User: The target is the ribosomal-processing cysteine protease Prp from Allobaculum.

Target sequence: MIRITVDLNQRNDIVSLQITGHADSAPYGKDLVCAGVSAVAITGLNAIDELFPDACDLECSNNRIRAAVRKPNAELQTALLMLATQLRNLAEDSAEYVTMETRQL

Starting nanobody, numbered sequentially along the chain: QVQLVESGGGSVQAGGSLRLSCAASGSTSGVEPNGWYRQAPGKQRELVAAISALGGTEYADFVKGRFTISRDNAKNTVYLQMNSLKPEDTAVYYCKARRRMTAGEPMKLNYWGQGTQVTVSS

Structure prediction before any mutation:
């Protein structure tokens, strides 16, 4: 099960985005779904870091990709919303393997 | 292994200028110096300036047009030109680089230089 978590502050700004989980055995094309989520998350967060240096703290470890917003920025929020929307579309298309949760902090 | 080597620090009188350099070595791909931070004794490390892959720049409010960040991609080097220096600019200045994430392996993403001292006398 891949878990995507988006945290919002009280103004509904994205303050963090996290992808966790790993593929177990995958009899139904789960490997394609994991590859798709990873590709969108990795390339999206790399692009955000290149466009908005120092705007986010990024972490990449075993089974976990995380971005935490350091500096609020309206253009950054649009870029994060774009990425979160892409990930939500993937989760809706592959709900057997991908869950997405939005949390109000 | 990636190493960031800062140079150009030193002592100057208030109103003077210094130019800091930071070069990445041992790096083969995906690691580019892109920012300068500073830390005065007893204070937290704070951003001074950052430069994006497209050349956009960001400066801390205290810079107020006195510093300019630039990058030479051929040398994989980032610079900080510091003009009109004030005693409150006295700090250790650190270069930062970020490695681009790639699929398939965990990796260290953030690299810091050892720091170079800048001292501004009144």

Reply: All structures and outcomes here are a model's predictions, plausible but not checked by experiment.

User: In the first round, does N34M give the binder better affinity than the starting design has?

Reply: Yes, better predicted affinity, and it becomes the running best. Neither side chain at this CDR1 position holds a steady target contact, so the benefit is probably indirect. The neighboring P33 now rests against target D49 and P53, suggesting a reseated loop, although binder E32 nears the like-charged target E50 and binder L47 leaves target D54.

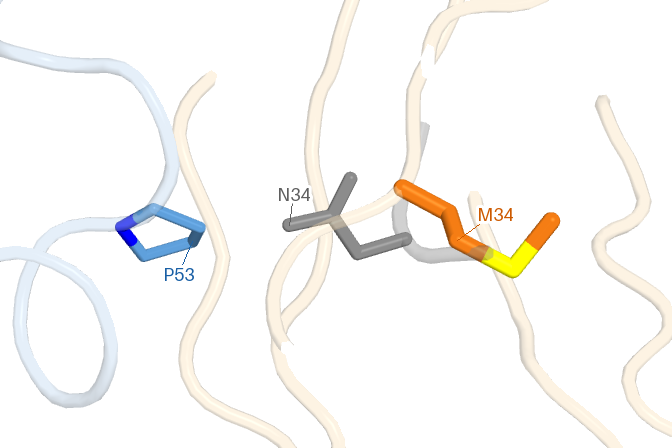
N34M near target P53, with the old side chain gray, the new one orange and the target blue. These views use one predicted model apiece and draw its polar contacts as dashes; the description keeps to bonds found in a majority of the models.

User: What outcome is expected for M101P against the running best?

Reply: Binding is likely much impaired. In CDR3, M101 nestles against target I42, L45 and C60, and its backbone hydrogen-bonds to target N46. The variant cannot be placed reliably, plausibly because proline lacks both that greasy reach and a backbone NH.

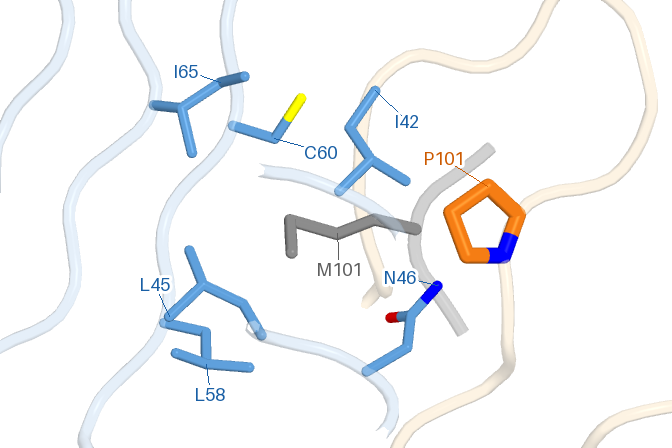
M101P laid onto the earlier pose, with target I42, L45, N46 and C60.

User: Should G56H count as a gain-of-binding mutation?

Reply: Yes, it is predicted to gain binding and joins the running best. In CDR2, glycine only grazes target E50, L51 and P53. Histidine lies against target L51, so its ring probably covers nonpolar surface that glycine leaves open.

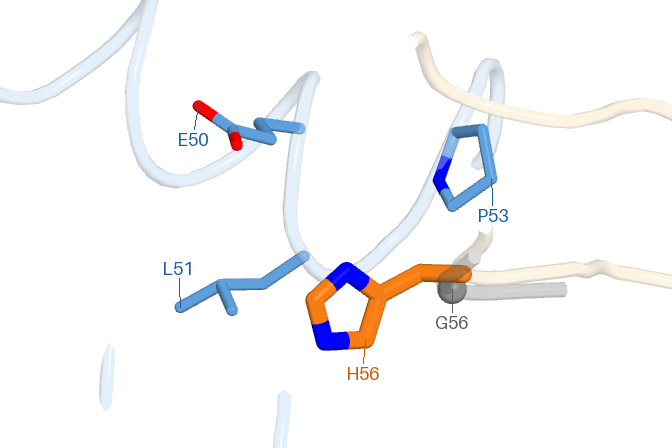
G56H with target E50, L51 and P53.

User: Is A50Q expected to keep, gain or lose binding?

Reply: It is likely to lose a great deal. This CDR2 alanine sits against target P53, and with glutamine the model finds no convincing arrangement. The spot may be too tight for a longer, polar side chain.

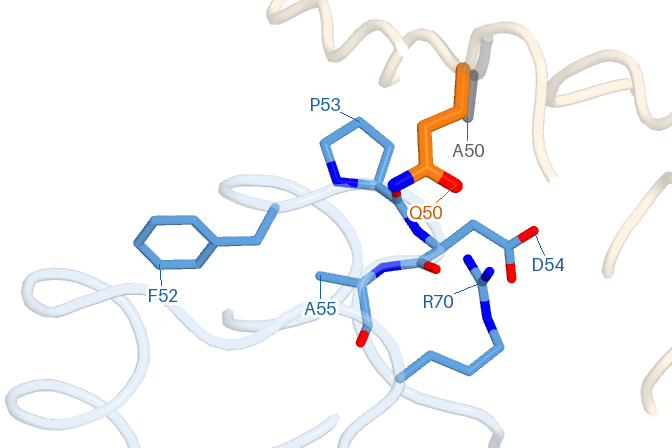
A50Q laid onto the earlier pose, with target F52, P53 and D54.

User: What's the likely effect of S52T?

Reply: Likely a large loss in binding. In CDR2, both serine and threonine hydrogen-bond to the backbone of target E50 and touch E50 and P53. Binder E58 loses contact with target P53, but the contacts do not explain so large a drop.

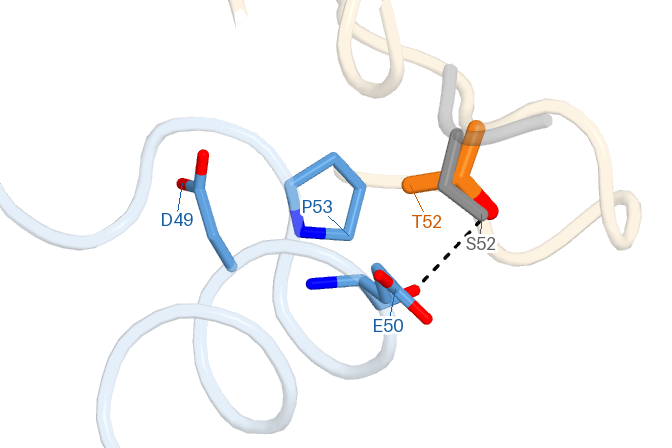
S52T with target D49, E50 and P53.

User: Does I51W give better affinity than the running best?

Reply: No, far poorer predicted affinity. I51 in CDR2 only brushes target P53, and tryptophan makes no lasting contact. The binder shifts: its A53 gains a backbone hydrogen bond to target E50, but its P33 leaves target D49 and P53. Isoleucine may support the loop from within.

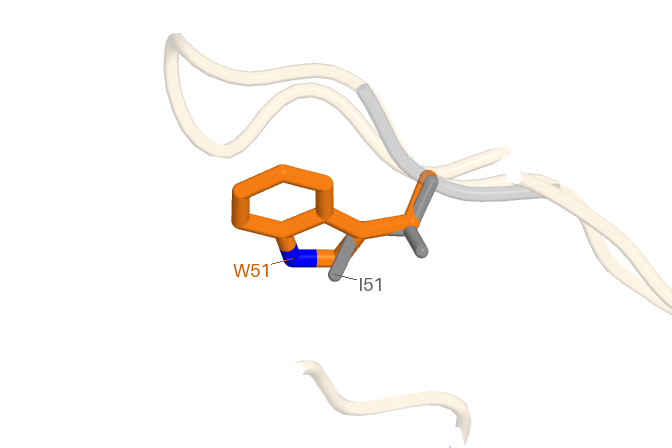
I51W, with the old binder laid onto the new pose.

User: What outcome is expected for I51Y?

Reply: Binding is likely much impaired here too. Isoleucine's light touch on target P53 gives way to a complex the model cannot settle on. Both aromatic rings may be poor fits for the space isoleucine fills.

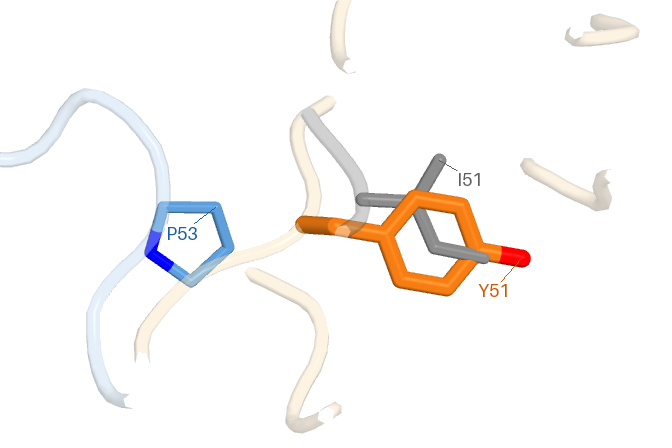
I51Y laid onto the earlier pose, with target P53.

User: Is R100L a gain-of-binding mutation?

Reply: No, it is predicted to lose binding. Arginine and leucine both lean on target N46 from CDR3, though binder M101 loses contact with target I65. A long, positive side chain may suit this polar spot near the acidic target E50 better.

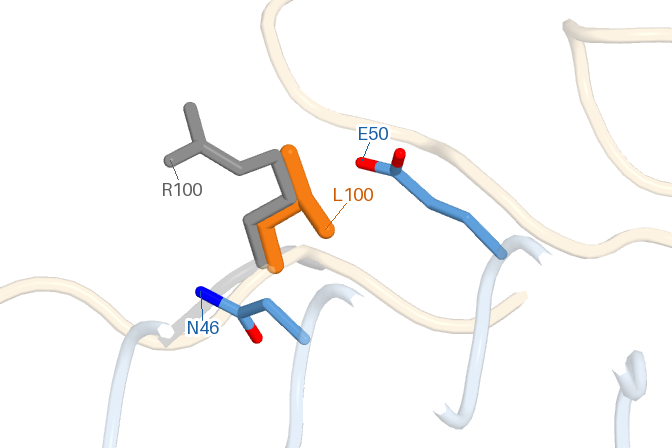
R100L with target N46 and E50.

User: Should Y59H keep, gain or lose binding?

Reply: It is likely to keep it, and the running best stands. The backbone hydrogen bond from this CDR2 position to target K71 fades to a faint touch, and binder K96 nears the like-charged target R70. That bond seems dispensable.

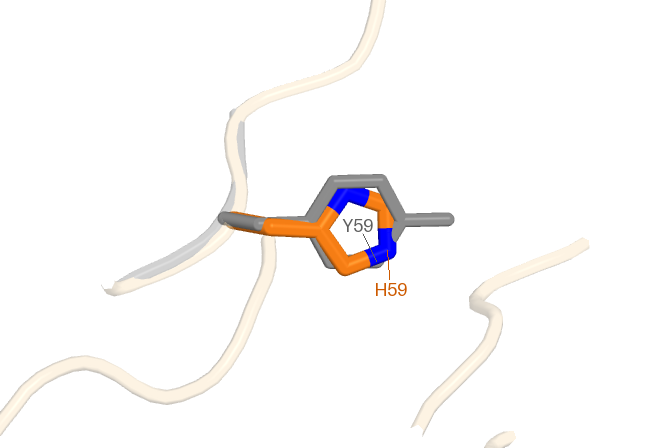
Close-up of Y59H.

User: What does R98T likely do?

Reply: It likely weakens binding. R98 in CDR3 forms salt bridges with target D49 and D54, hydrogen-bonds to the backbone of C56 and lies along L58. Threonine hardly reaches the aspartates, and binder K96 also stops resting against target D54. This acidic patch appears to need a long, positive partner.

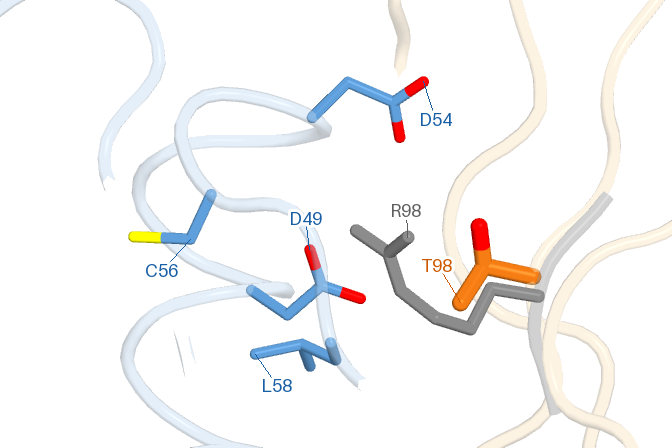
R98T with target D49, D54, C56 and L58.

User: Does N110D improve affinity over the running best?

Reply: No, predicted affinity is about equal. N110 in CDR3 hydrogen-bonds to the backbone of target L58, while aspartate holds no steady contact. The bond may matter little, or new contact between binder R98 and target D49 may compensate.

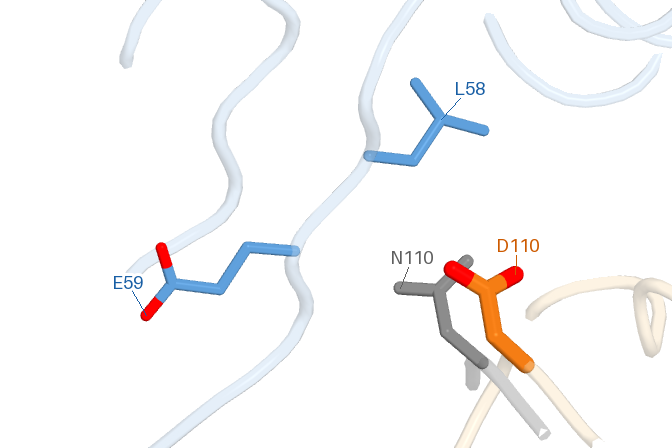
N110D with target L58 and E59.

User: What is the expected outcome of R100K?

Reply: Binding is likely comparable to the running best, which stays. Lysine rests against target N46 as arginine does. Set beside leucine's result, this suggests that length or positive charge matters more than arginine itself.

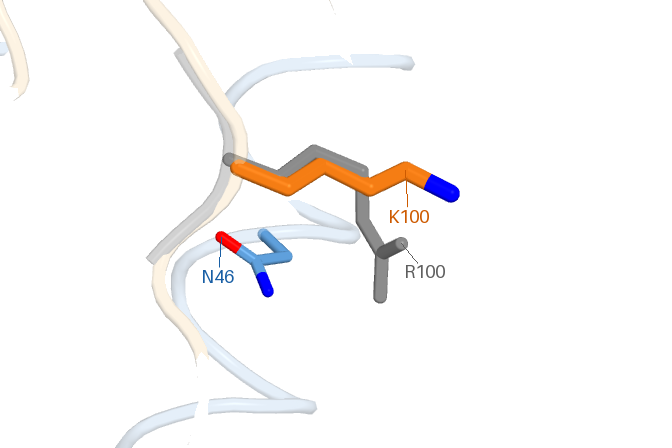
R100K with target N46.

User: Does L54I count as a gain of binding?

Reply: No, it is predicted to be neutral. In CDR2, isoleucine sits more firmly against target E50 than leucine does, with no evident benefit. Binder M101 loses target I65 here too, so that loss alone probably does not explain R100L.

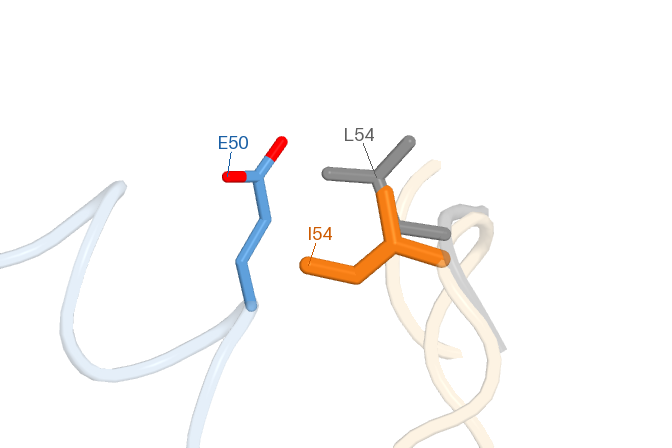
L54I with target E50.

User: Is R98M likely to keep, gain or lose binding?

Reply: It is likely to lose heavily. Methionine touches target D49 but forms neither the salt bridges nor the hydrogen bond to target C56. The binder shifts, and its P33 leaves target D49 and P53. Length without charge is apparently not enough.

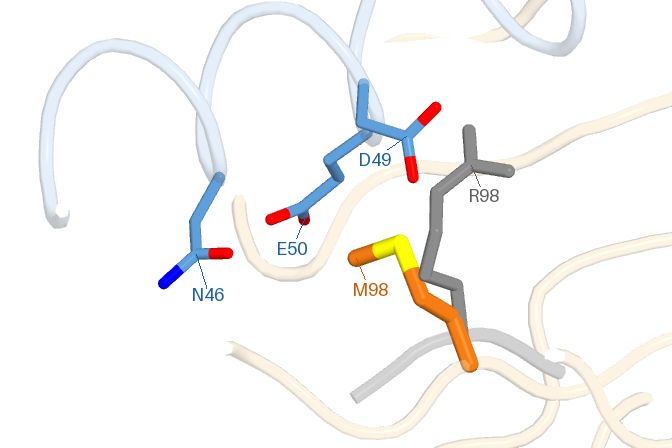
R98M with target N46, D49 and E50, the old binder laid onto the new pose.

User: What's the likely effect of I51P?

Reply: Likely a large loss in binding, with no trustworthy placement on the target. Three different replacements now fare badly at a residue that scarcely meets target P53, which points to a role in shaping CDR2.

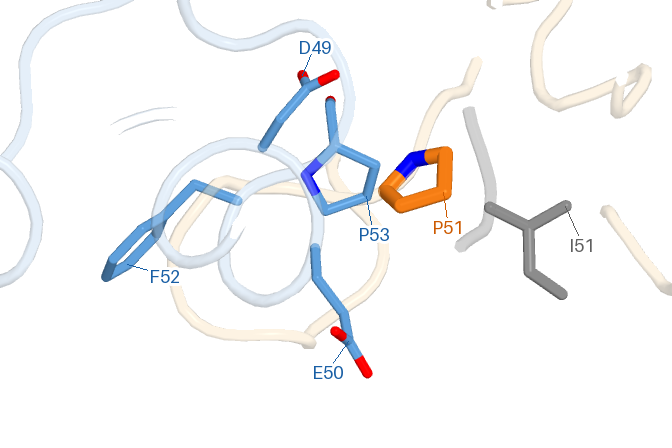
I51P laid onto the earlier pose, with target D49, E50, F52 and P53.

User: Does L109S give better affinity than the running best?

Reply: No, far poorer predicted affinity. L109 in CDR3 lies across the target strand at L58, E59 and C60. Serine makes no stable contact, and the binder shifts, pulling its P33 off target D49 and P53. A small polar group probably cannot replace this hydrophobic anchor.

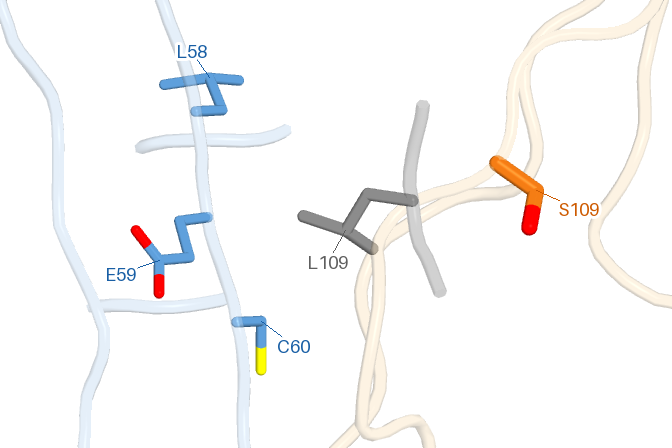
L109S with target L58, E59 and C60.

User: What outcome is expected for E58N?

Reply: Binding is likely improved, and it becomes the running best. In CDR2, glutamate touches target F52 and P53 and forms a salt bridge with K71. Asparagine keeps only the P53 contact but adds a hydrogen bond to its backbone. That bond may outweigh both the lost salt bridge and the approach of binder K96 and R98 to the like-charged target R70.

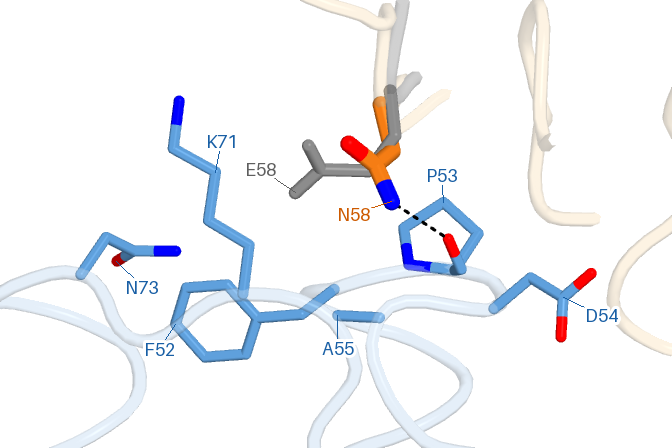
E58N with target F52, P53 and K71.

User: Which design is best overall, and what does this target want?

Reply: The best carries N34M, G56H and E58N. It is predicted to bind far better than the start, with a confidently modelled interface.

Final sequence: QVQLVESGGGSVQAGGSLRLSCAASGSTSGVEPMGWYRQAPGKQRELVAAISALGHTNYADFVKGRFTISRDNAKNTVYLQMNSLKPEDTAVYYCKARRRMTAGEPMKLNYWGQGTQVTVSS

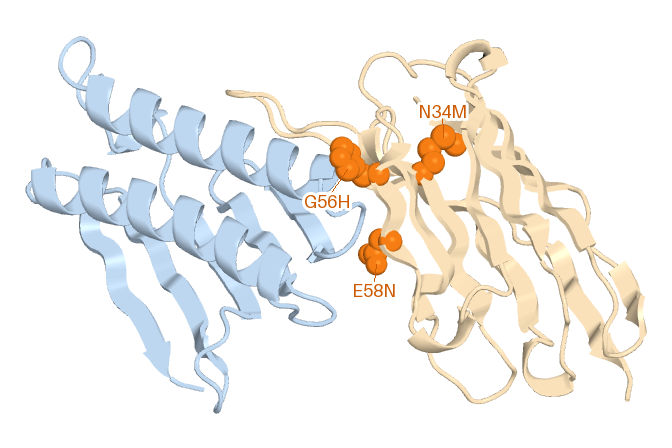
The final complex, target pale blue and binder pale orange, with the changed side chains as orange spheres.

In CDR3, the predictions favor arginine at 98 facing target D49 and D54, and arginine or lysine at 100 beside target N46. They also favor hydrophobic anchors: M101 against target I42, L45 and C60, and L109 across the target strand from L58 to C60.

Around target E50, L51 and P53, they favor small binder side chains at A50 and S52, a histidine ring at 56, and asparagine at 58 to reach the target backbone. Binder M34 and I51 seem to help indirectly, while the substitutions tried at 54, 59 and 110 change little.

The predictions argue against enlarging binder residues 50 or 52, placing aromatics or proline at 51, removing the charge at 98 or 100, and swapping the anchors at 101 and 109 for side chains that cannot cover the same nonpolar surface.